Q: The target is a bacterial GFA family protein: MISGTCHCKSVAFEIDKDTLSVRYCYCETCRKLSGADYSSVARVSRERFRITRGDENLLCYESRPGKNRFHCSKCFSPIYVITGNETTFLRVRLGLLDGEPKVDVTGHMWVSEKPAWRTIEDDLPIYTHEYTGDSLL

The starting nanobody is: QVQLQESGGGLVQAGGSLRLSCAASGSISGRKFMTWYRQAPGKQREWVATMNINGNLSYASSVEGRFTLSRDNAKNTVYLQMNSLKPEDTAVYYCNLLNRGRFYWGQGTQVTVSS

Modelled complex:
């Protein structure tokens, strides 16, 4: 069981897994909404995820039709993302995890929008756009 | 625990209309995130429309302008008004509720559009 909290601790969640598969996304939306060079997201089966505290403290931002990004309303920590056409998974922000659970970073998405100042120095798979053909989880 | 009940499916000729209902019961937060999906034979389940927790309505491009979400908060019910129906809208339509980060599915209601 992996757990996470937002910065102010008003929102908490659990993931019924021991290890998370993680991808880095460099698209402009991910960069602007993270305030960083990229976002780190774990794809999690929807049935393995639950909000354990503070569901009433969530707000959502629809960044495009069907893509809803949930944030803590008090500290604005980004929590998770739902994409309408992805019925079996959701995406959880890695930075909210408590402790140091096992993480397997599996690749880089939207490298075509990666800022030049960021260098990829690993040998992981690189995709110019969204990797929609692989179910890695 | 949460339970969803879809209704309103049926057979209709092309160009016709149907209204689907999704009634939710159980321990539900006051802010609803409800989604309609559909699945045609031999195809993957497809997103149709969402009402998010802020009350924002969004639609897949294939249905935008023809389908309209609405709600009756007193009945805990969300509606999908489907106008100008086409044979390609034929599918089982599923209601989905997000409650406390978990997803709940209804049993589905068949919509068949004949030409």
């Amino acid at each position: 069981m992996i757990s996470g909290t937002c910065h102010c601790k008003s929102v908490a969640f659990e993931i019924d897994k021991d290890t998370l598969s993680v991808r880095y996304c460099y698209c402009e939306t991910c960069r602007k909404l993270s305030g960083a060079d990229y976002s780190s997201v774990a794809r999690v089966s929807r049935e393995r995820f639950r909000i354990t505290r503070g569901d009433e403290n969530l707000l959502c931002y629809e960044s495009r039709p069907g893509k809803n990004r949930f944030h803590c309303s008090k500290c604005f920590s980004p929590i998770y993302v739902i994409t309408g056409n992805e019925t079996t998974f959701l995406r959880v922000r890695l930075g909210l995890l408590d402790g140091e659970p096992k993480v397997d970073v599996t690749g880089h998405m939207w490298v075509s929008e990666k800022p030049a100042w960021r260098t990829i120095e690993d040998d992981l798979p690189i995709y110019t756009h969204e990797y929609t053909g692989d179910s890695l989880l | 625990q949460v339970q969803l009940q879809e209704s309103g499916g049926g057979l209709v000729q092309a160009g016709g209309s149907l209204r689907l209902s999704c009634a939710a019961s159980g321990s539900i937060s006051g802010r609803k995130f409800m989604t309609w999906y559909r699945q045609a034979p031999g195809k993957q389940r497809e997103w149709v429309a969402t009402m998010n927790i802020n009350g924002n309505l969004s639609y897949a491009s294939s249905v935008e302008g023809r389908f309209t979400l609405s709600r009756d908060n007193a009945k805990n019910t969300v509606y999908l008004q489907m106008n100008s129906l086409k044979p390609e809208d034929t599918a089982v339509y599923y209601c989905n509720l997000l409650n406390r980060g978990r997803f709940y599915w209804g049993q589905g209601t068949q919509v068949t559009v004949s030409s």

Where do they meet?

A: On target strands bearing Cys60, Phe70 and Tyr80, and on nearby loops. Numbering is sequential along each chain, not an antibody scheme. Every structure, gain, loss and tie here is computed, not measured.

Q: Binder Ile53 touches target Leu58, Leu59, Cys60 and Phe70. Does Ile53 to Leu affect binding at all?

A: Yes, it strengthens predicted binding, and this candidate becomes the working design. Leucine keeps all but Leu59, and binder Arg100 gains a backbone hydrogen bond to target Asp55. Branching farther from the backbone may fit this hydrophobic patch better.

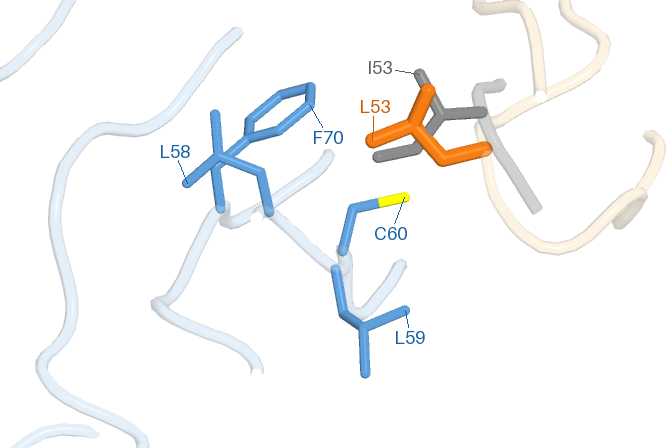
Ile53 to Leu, old side chain gray and new orange, with target Leu58, Leu59, Cys60 and Phe70 in blue. In every panel, a dashed line is a polar contact in that particular model; the discussion ignores those that don't recur across predictions.

Q: Binder Phe103 rests against target Arg46 and Thr87. Is Phe103 to His an improvement?

A: No, a large predicted regression, with no reliable bound arrangement. Histidine may be too small and polar here.

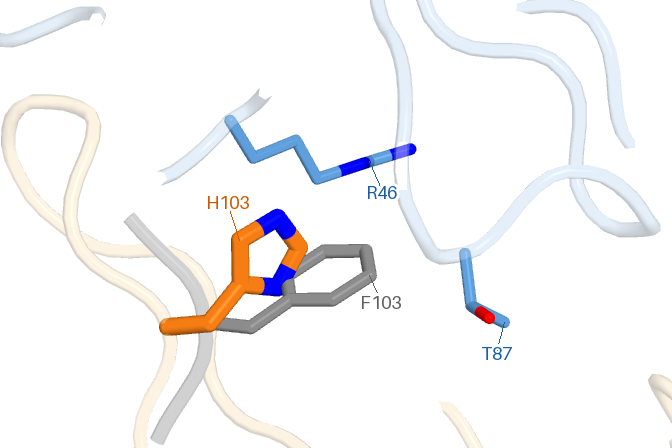
Phe103 to His, overlaid on the earlier pose, with target Arg46 and Thr87.

Q: Binder Asn54 hydrogen-bonds to target Cys60's backbone. True or false: Asn54 to Glu changes binding very little.

A: True, as modelled, so the working design stays. Glutamate adds contact with Cys60 and keeps the bond, which may be what matters.

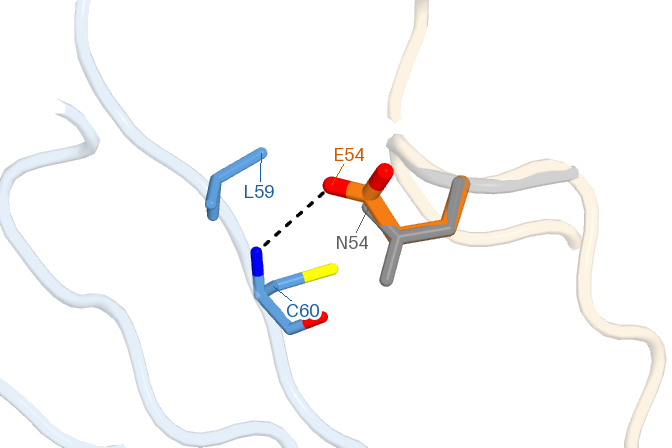
Asn54 to Glu, with target Leu59 and Cys60.

Q: Binder Asn52 touches target Cys60 and hydrogen-bonds to Asn68, while binder Asn99 grazes target Asp55. Do Asn52 to Val, Asn99 to Tyr and Phe103 to Tyr together favor complex formation?

A: They strongly disfavor it in the prediction, leaving no dependable pose. Valine cannot make that side-chain hydrogen bond, but any of the three could be responsible.

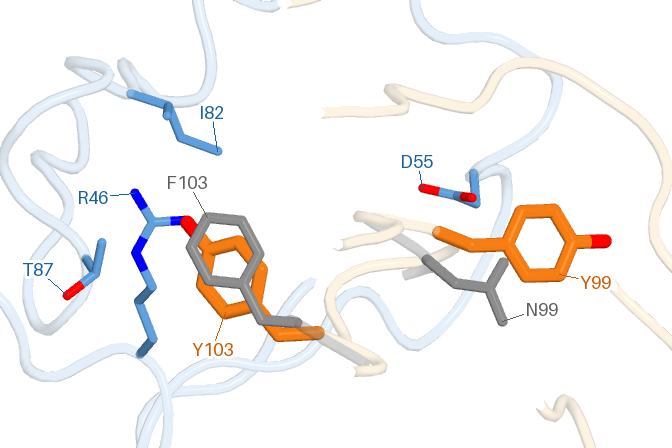
Phe103 to Tyr and Asn99 to Tyr, overlaid on the earlier pose, with target Arg46, Asp55 and Thr87.

Q: Binder Tyr59 only brushes target Pro65. Does the Tyr59 to Asp candidate bind more tightly than the working design?

A: No, it is predicted to bind less tightly. Aspartate still brushes Pro65, and binder Leu53 loses target Leu58. The local contacts don't explain why.

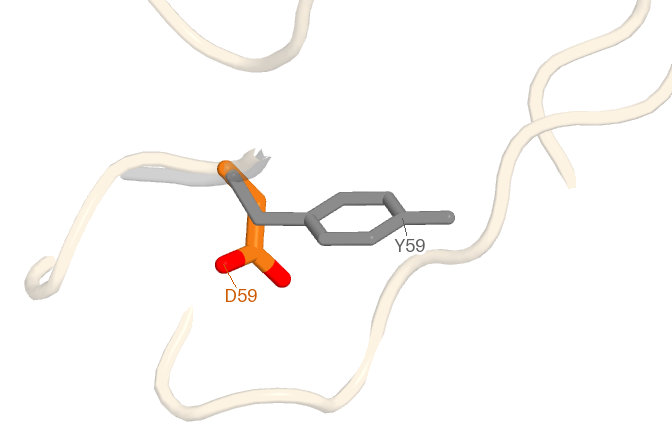
Tyr59 to Asp, with no target residue close enough to draw.

Q: Binder Leu53 and Asn54 meet target Cys60, and binder Arg100's backbone bonds to target Ile51 and Asp55. Does combining Leu53 to Phe, Asn54 to His and Arg100 to Asn do anything?

A: Yes, it weakens modelled binding. Histidine keeps the Cys60 bond, but phenylalanine misses target Leu58 and position 100 loses both hydrogen bonds. Those losses may contribute, though no substitution is isolated.

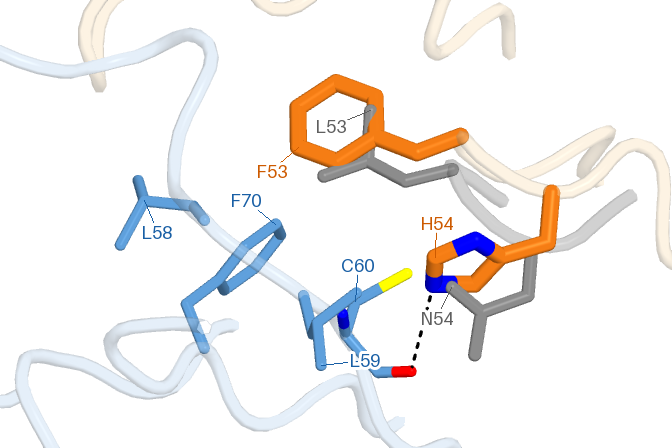
Leu53 to Phe and Asn54 to His, with target Leu58, Leu59, Cys60 and Phe70.

Q: Binder Leu53 lies against target Leu58, Cys60 and Phe70. Is Leu53 to Met an improvement?

A: No, a computed regression. Methionine trades target Leu58 for Leu59, and binder Trp47, Arg100 and Arg102 lose hydrogen bonds. A flexible, unbranched chain may seat the nanobody less well.

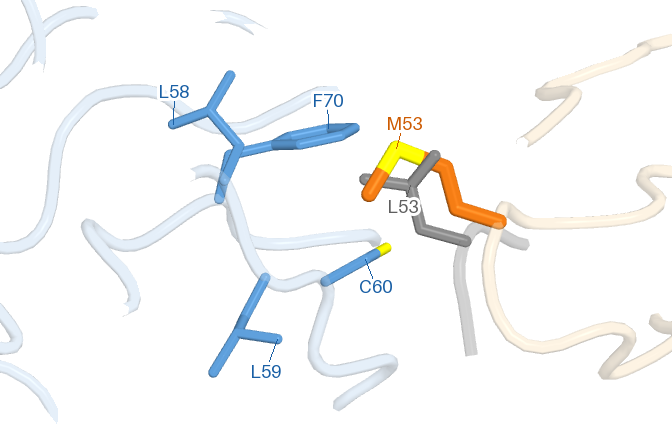
Leu53 to Met, with target Leu58, Leu59, Cys60 and Phe70.

Q: Binder Phe33 touches target Cys60, Asn68 and Phe70, and binder Arg102 meets target Phe49 and Arg50. True or false: Phe33 to Val, Tyr59 to Phe and Arg102 to Lys together change little.

A: False; predicted binding deteriorates sharply, and the pose is uncertain. Losing Phe33's ring is a plausible cause, but the three effects are entangled.

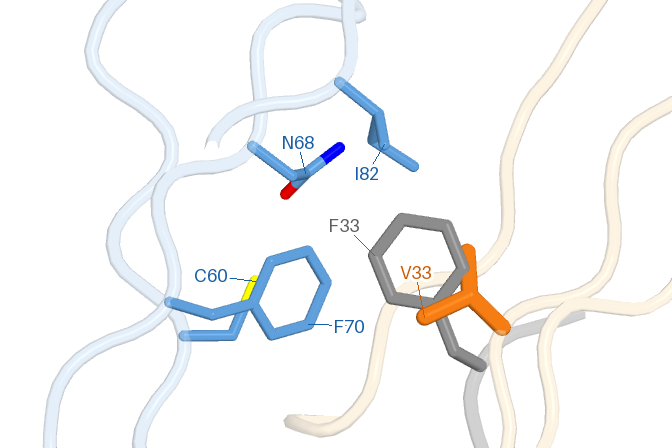
Phe33 to Val, with target Cys60, Asn68, Phe70 and Ile82.

Q: Binder Leu98 touches target Phe70 and Ile82, while binder Lys32 has no steady partner. Is complex formation favored by Lys32 to Leu, Asn54 to Glu and Leu98 to His?

A: Favored, by the prediction, making this the working design. Histidine keeps those contacts and hydrogen-bonds to target Tyr80, whose hydroxyl probably suits a polar ring. Binder Arg100 swaps its backbone bond to target Asp55 for a salt bridge. Binder Leu32 still lacks a partner, and credit cannot be divided from this candidate alone.

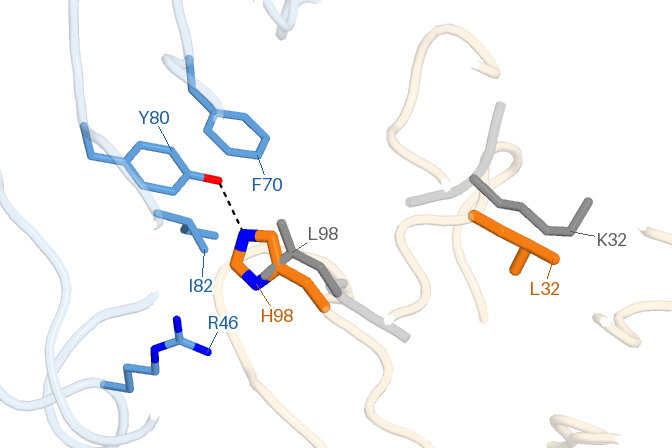
Leu98 to His and Lys32 to Leu, with target Arg46, Phe70, Tyr80 and Ile82.

Q: Binder His98 now meets target Phe70, Tyr80 and Ile82. Does reverting His98 to Leu tighten binding?

A: No, expected binding is looser. Leucine reaches only Phe70, and the salt bridge disappears. This isolates histidine as a contributor, probably through its Tyr80 bond.

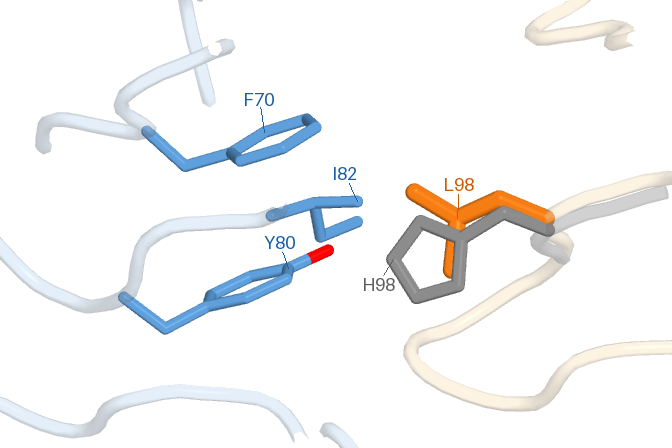
His98 to Leu, with target Phe70, Tyr80 and Ile82.

Q: Binder Phe33 still covers target Cys60, Asn68 and Phe70. Does Phe33 to Val alone do anything?

A: Yes, it greatly weakens predicted binding. Valine retains only Phe70, apparently being too short to span the patch.

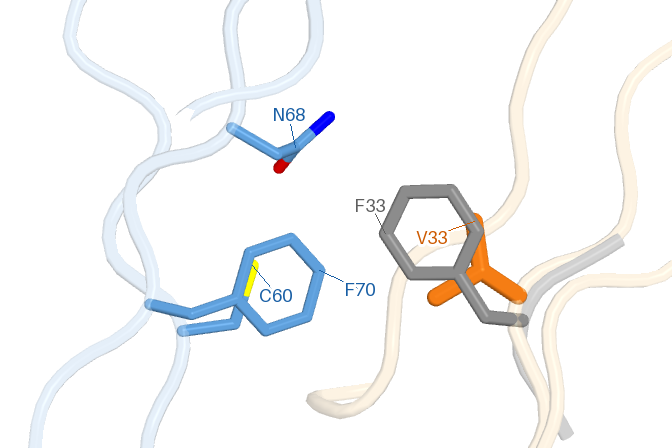
Phe33 to Val, with target Cys60, Asn68 and Phe70.

Q: Binder Leu53 and Glu54 touch target Cys60, and binder His98 bonds to target Tyr80. Are Leu53 to Pro, Glu54 to Asn and His98 to Leu an improvement?

A: No, a large modelled regression. The Tyr80 bond goes, though proline keeps leucine's contacts. Reverting position 98 alone costs less, and the exchange at 54 is neutral earlier, so proline's backbone constraint may add harm.

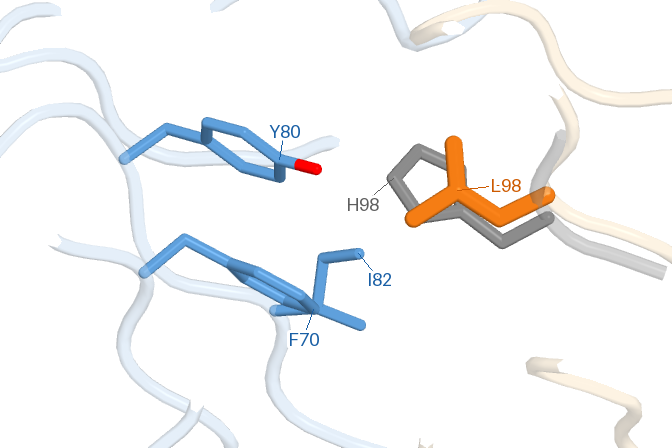
His98 to Leu in this combination, with target Phe70, Tyr80 and Ile82.

Q: Back to the binder's ring over target Cys60, Asn68 and Phe70. True or false: Phe33 to Trp changes binding very little.

A: False; computed binding deteriorates severely, and no convincing complex emerges. Tryptophan is aromatic too, but probably too bulky.

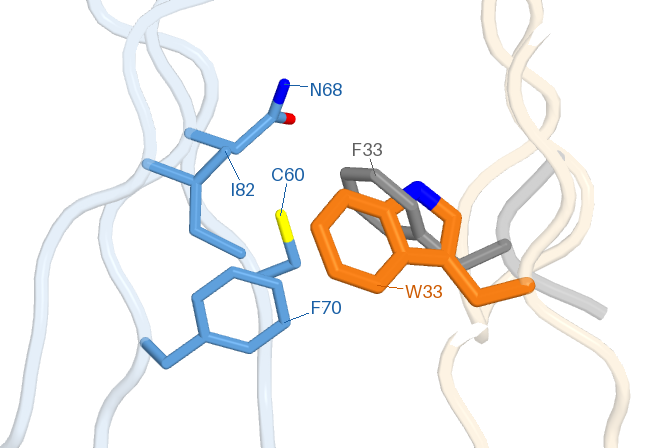
Phe33 to Trp, with target Cys60, Asn68, Phe70 and Ile82.

Q: Binder Phe33 and Glu54 share target Cys60, and binder Asn96 skims target Arg46. Do Phe33 to Glu, Glu54 to Arg and Asn96 to Asp favor the complex?

A: It is predicted to be heavily disfavored, with no trustworthy placement. Burying a charge against target Phe70 could be costly, though the other substitutions may contribute.

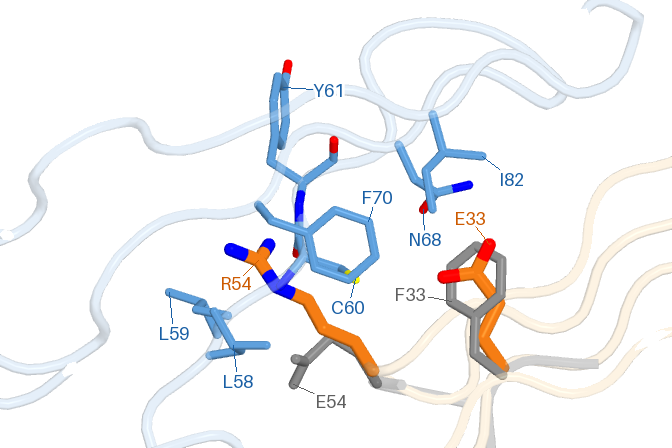
Phe33 to Glu and Glu54 to Arg, overlaid on the earlier pose, with target Cys60, Asn68 and Phe70.

Q: Binder Asn99 currently has no stable target contact. Does the Asn99 to Gln candidate bind more tightly?

A: Yes, more tightly by the prediction, and it becomes the working design. Glutamine only grazes target Asp55, while binder Arg100 trades its salt bridge with that residue for a backbone hydrogen bond. The loop may settle better, but the contacts offer no clear explanation.

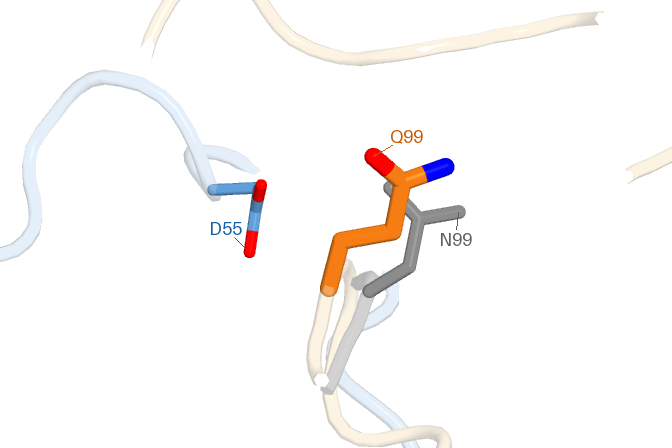
Asn99 to Gln, with target Asp55.

Q: Binder Arg31 hydrogen-bonds to target Leu58's backbone, and binder Asn52 to target Asn68. Do Arg31 to Lys, Asn52 to Arg and Gln99 to Met affect binding?

A: Yes, predicted binding is much weaker. Arg52 gains a salt bridge to target Glu62, but both hydrogen bonds vanish, as do those from binder Glu54 and Asn56. Methionine still grazes target Asp55. The long arginine may crowd its neighbors, though its effect isn't isolated.

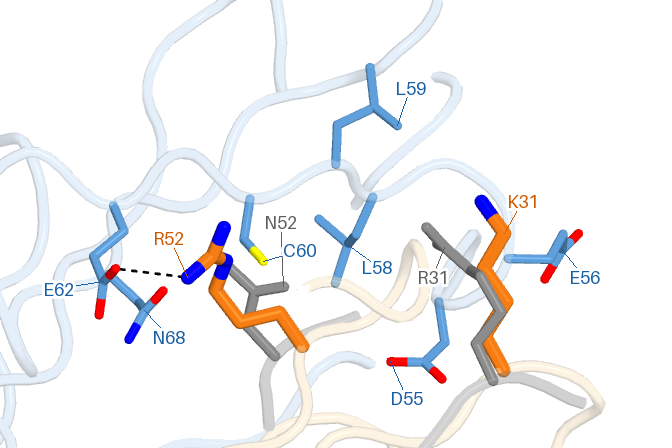
Asn52 to Arg and Arg31 to Lys, with target Leu58, Cys60, Glu62 and Asn68.

Q: Which design is best overall?

A: The one carrying Lys32 to Leu, Ile53 to Leu, Asn54 to Glu, Leu98 to His and Asn99 to Gln, predicted to bind far better than the start: QVQLQESGGGLVQAGGSLRLSCAASGSISGRLFMTWYRQAPGKQREWVATMNLEGNLSYASSVEGRFTLSRDNAKNTVYLQMNSLKPEDTAVYYCNLHQRGRFYWGQGTQVTVSS

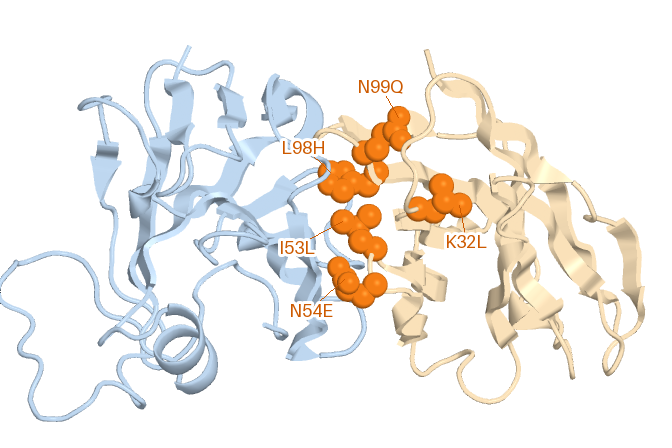
The final complex, target pale blue and binder pale orange, with substituted side chains as orange spheres.

Q: What does this target want from a binder?

A: The predictions favor closely fitted hydrophobic side chains over target Cys60 and Phe70: phenylalanine at binder position 33 and leucine at 53. Beside them, they favor histidine at 98, hydrogen-bonding to target Tyr80. Elsewhere on the binder, glutamine beats asparagine at 99, phenylalanine beats histidine at 103, and 54 accepts asparagine or glutamate.

They disfavor shrinking or enlarging binder Phe33, methionine at 53 and aspartate at 59. Keeping the hydrogen bonds of binder Arg31, Asn52 and Arg100 also looks favorable, though that evidence comes mainly from combined substitutions.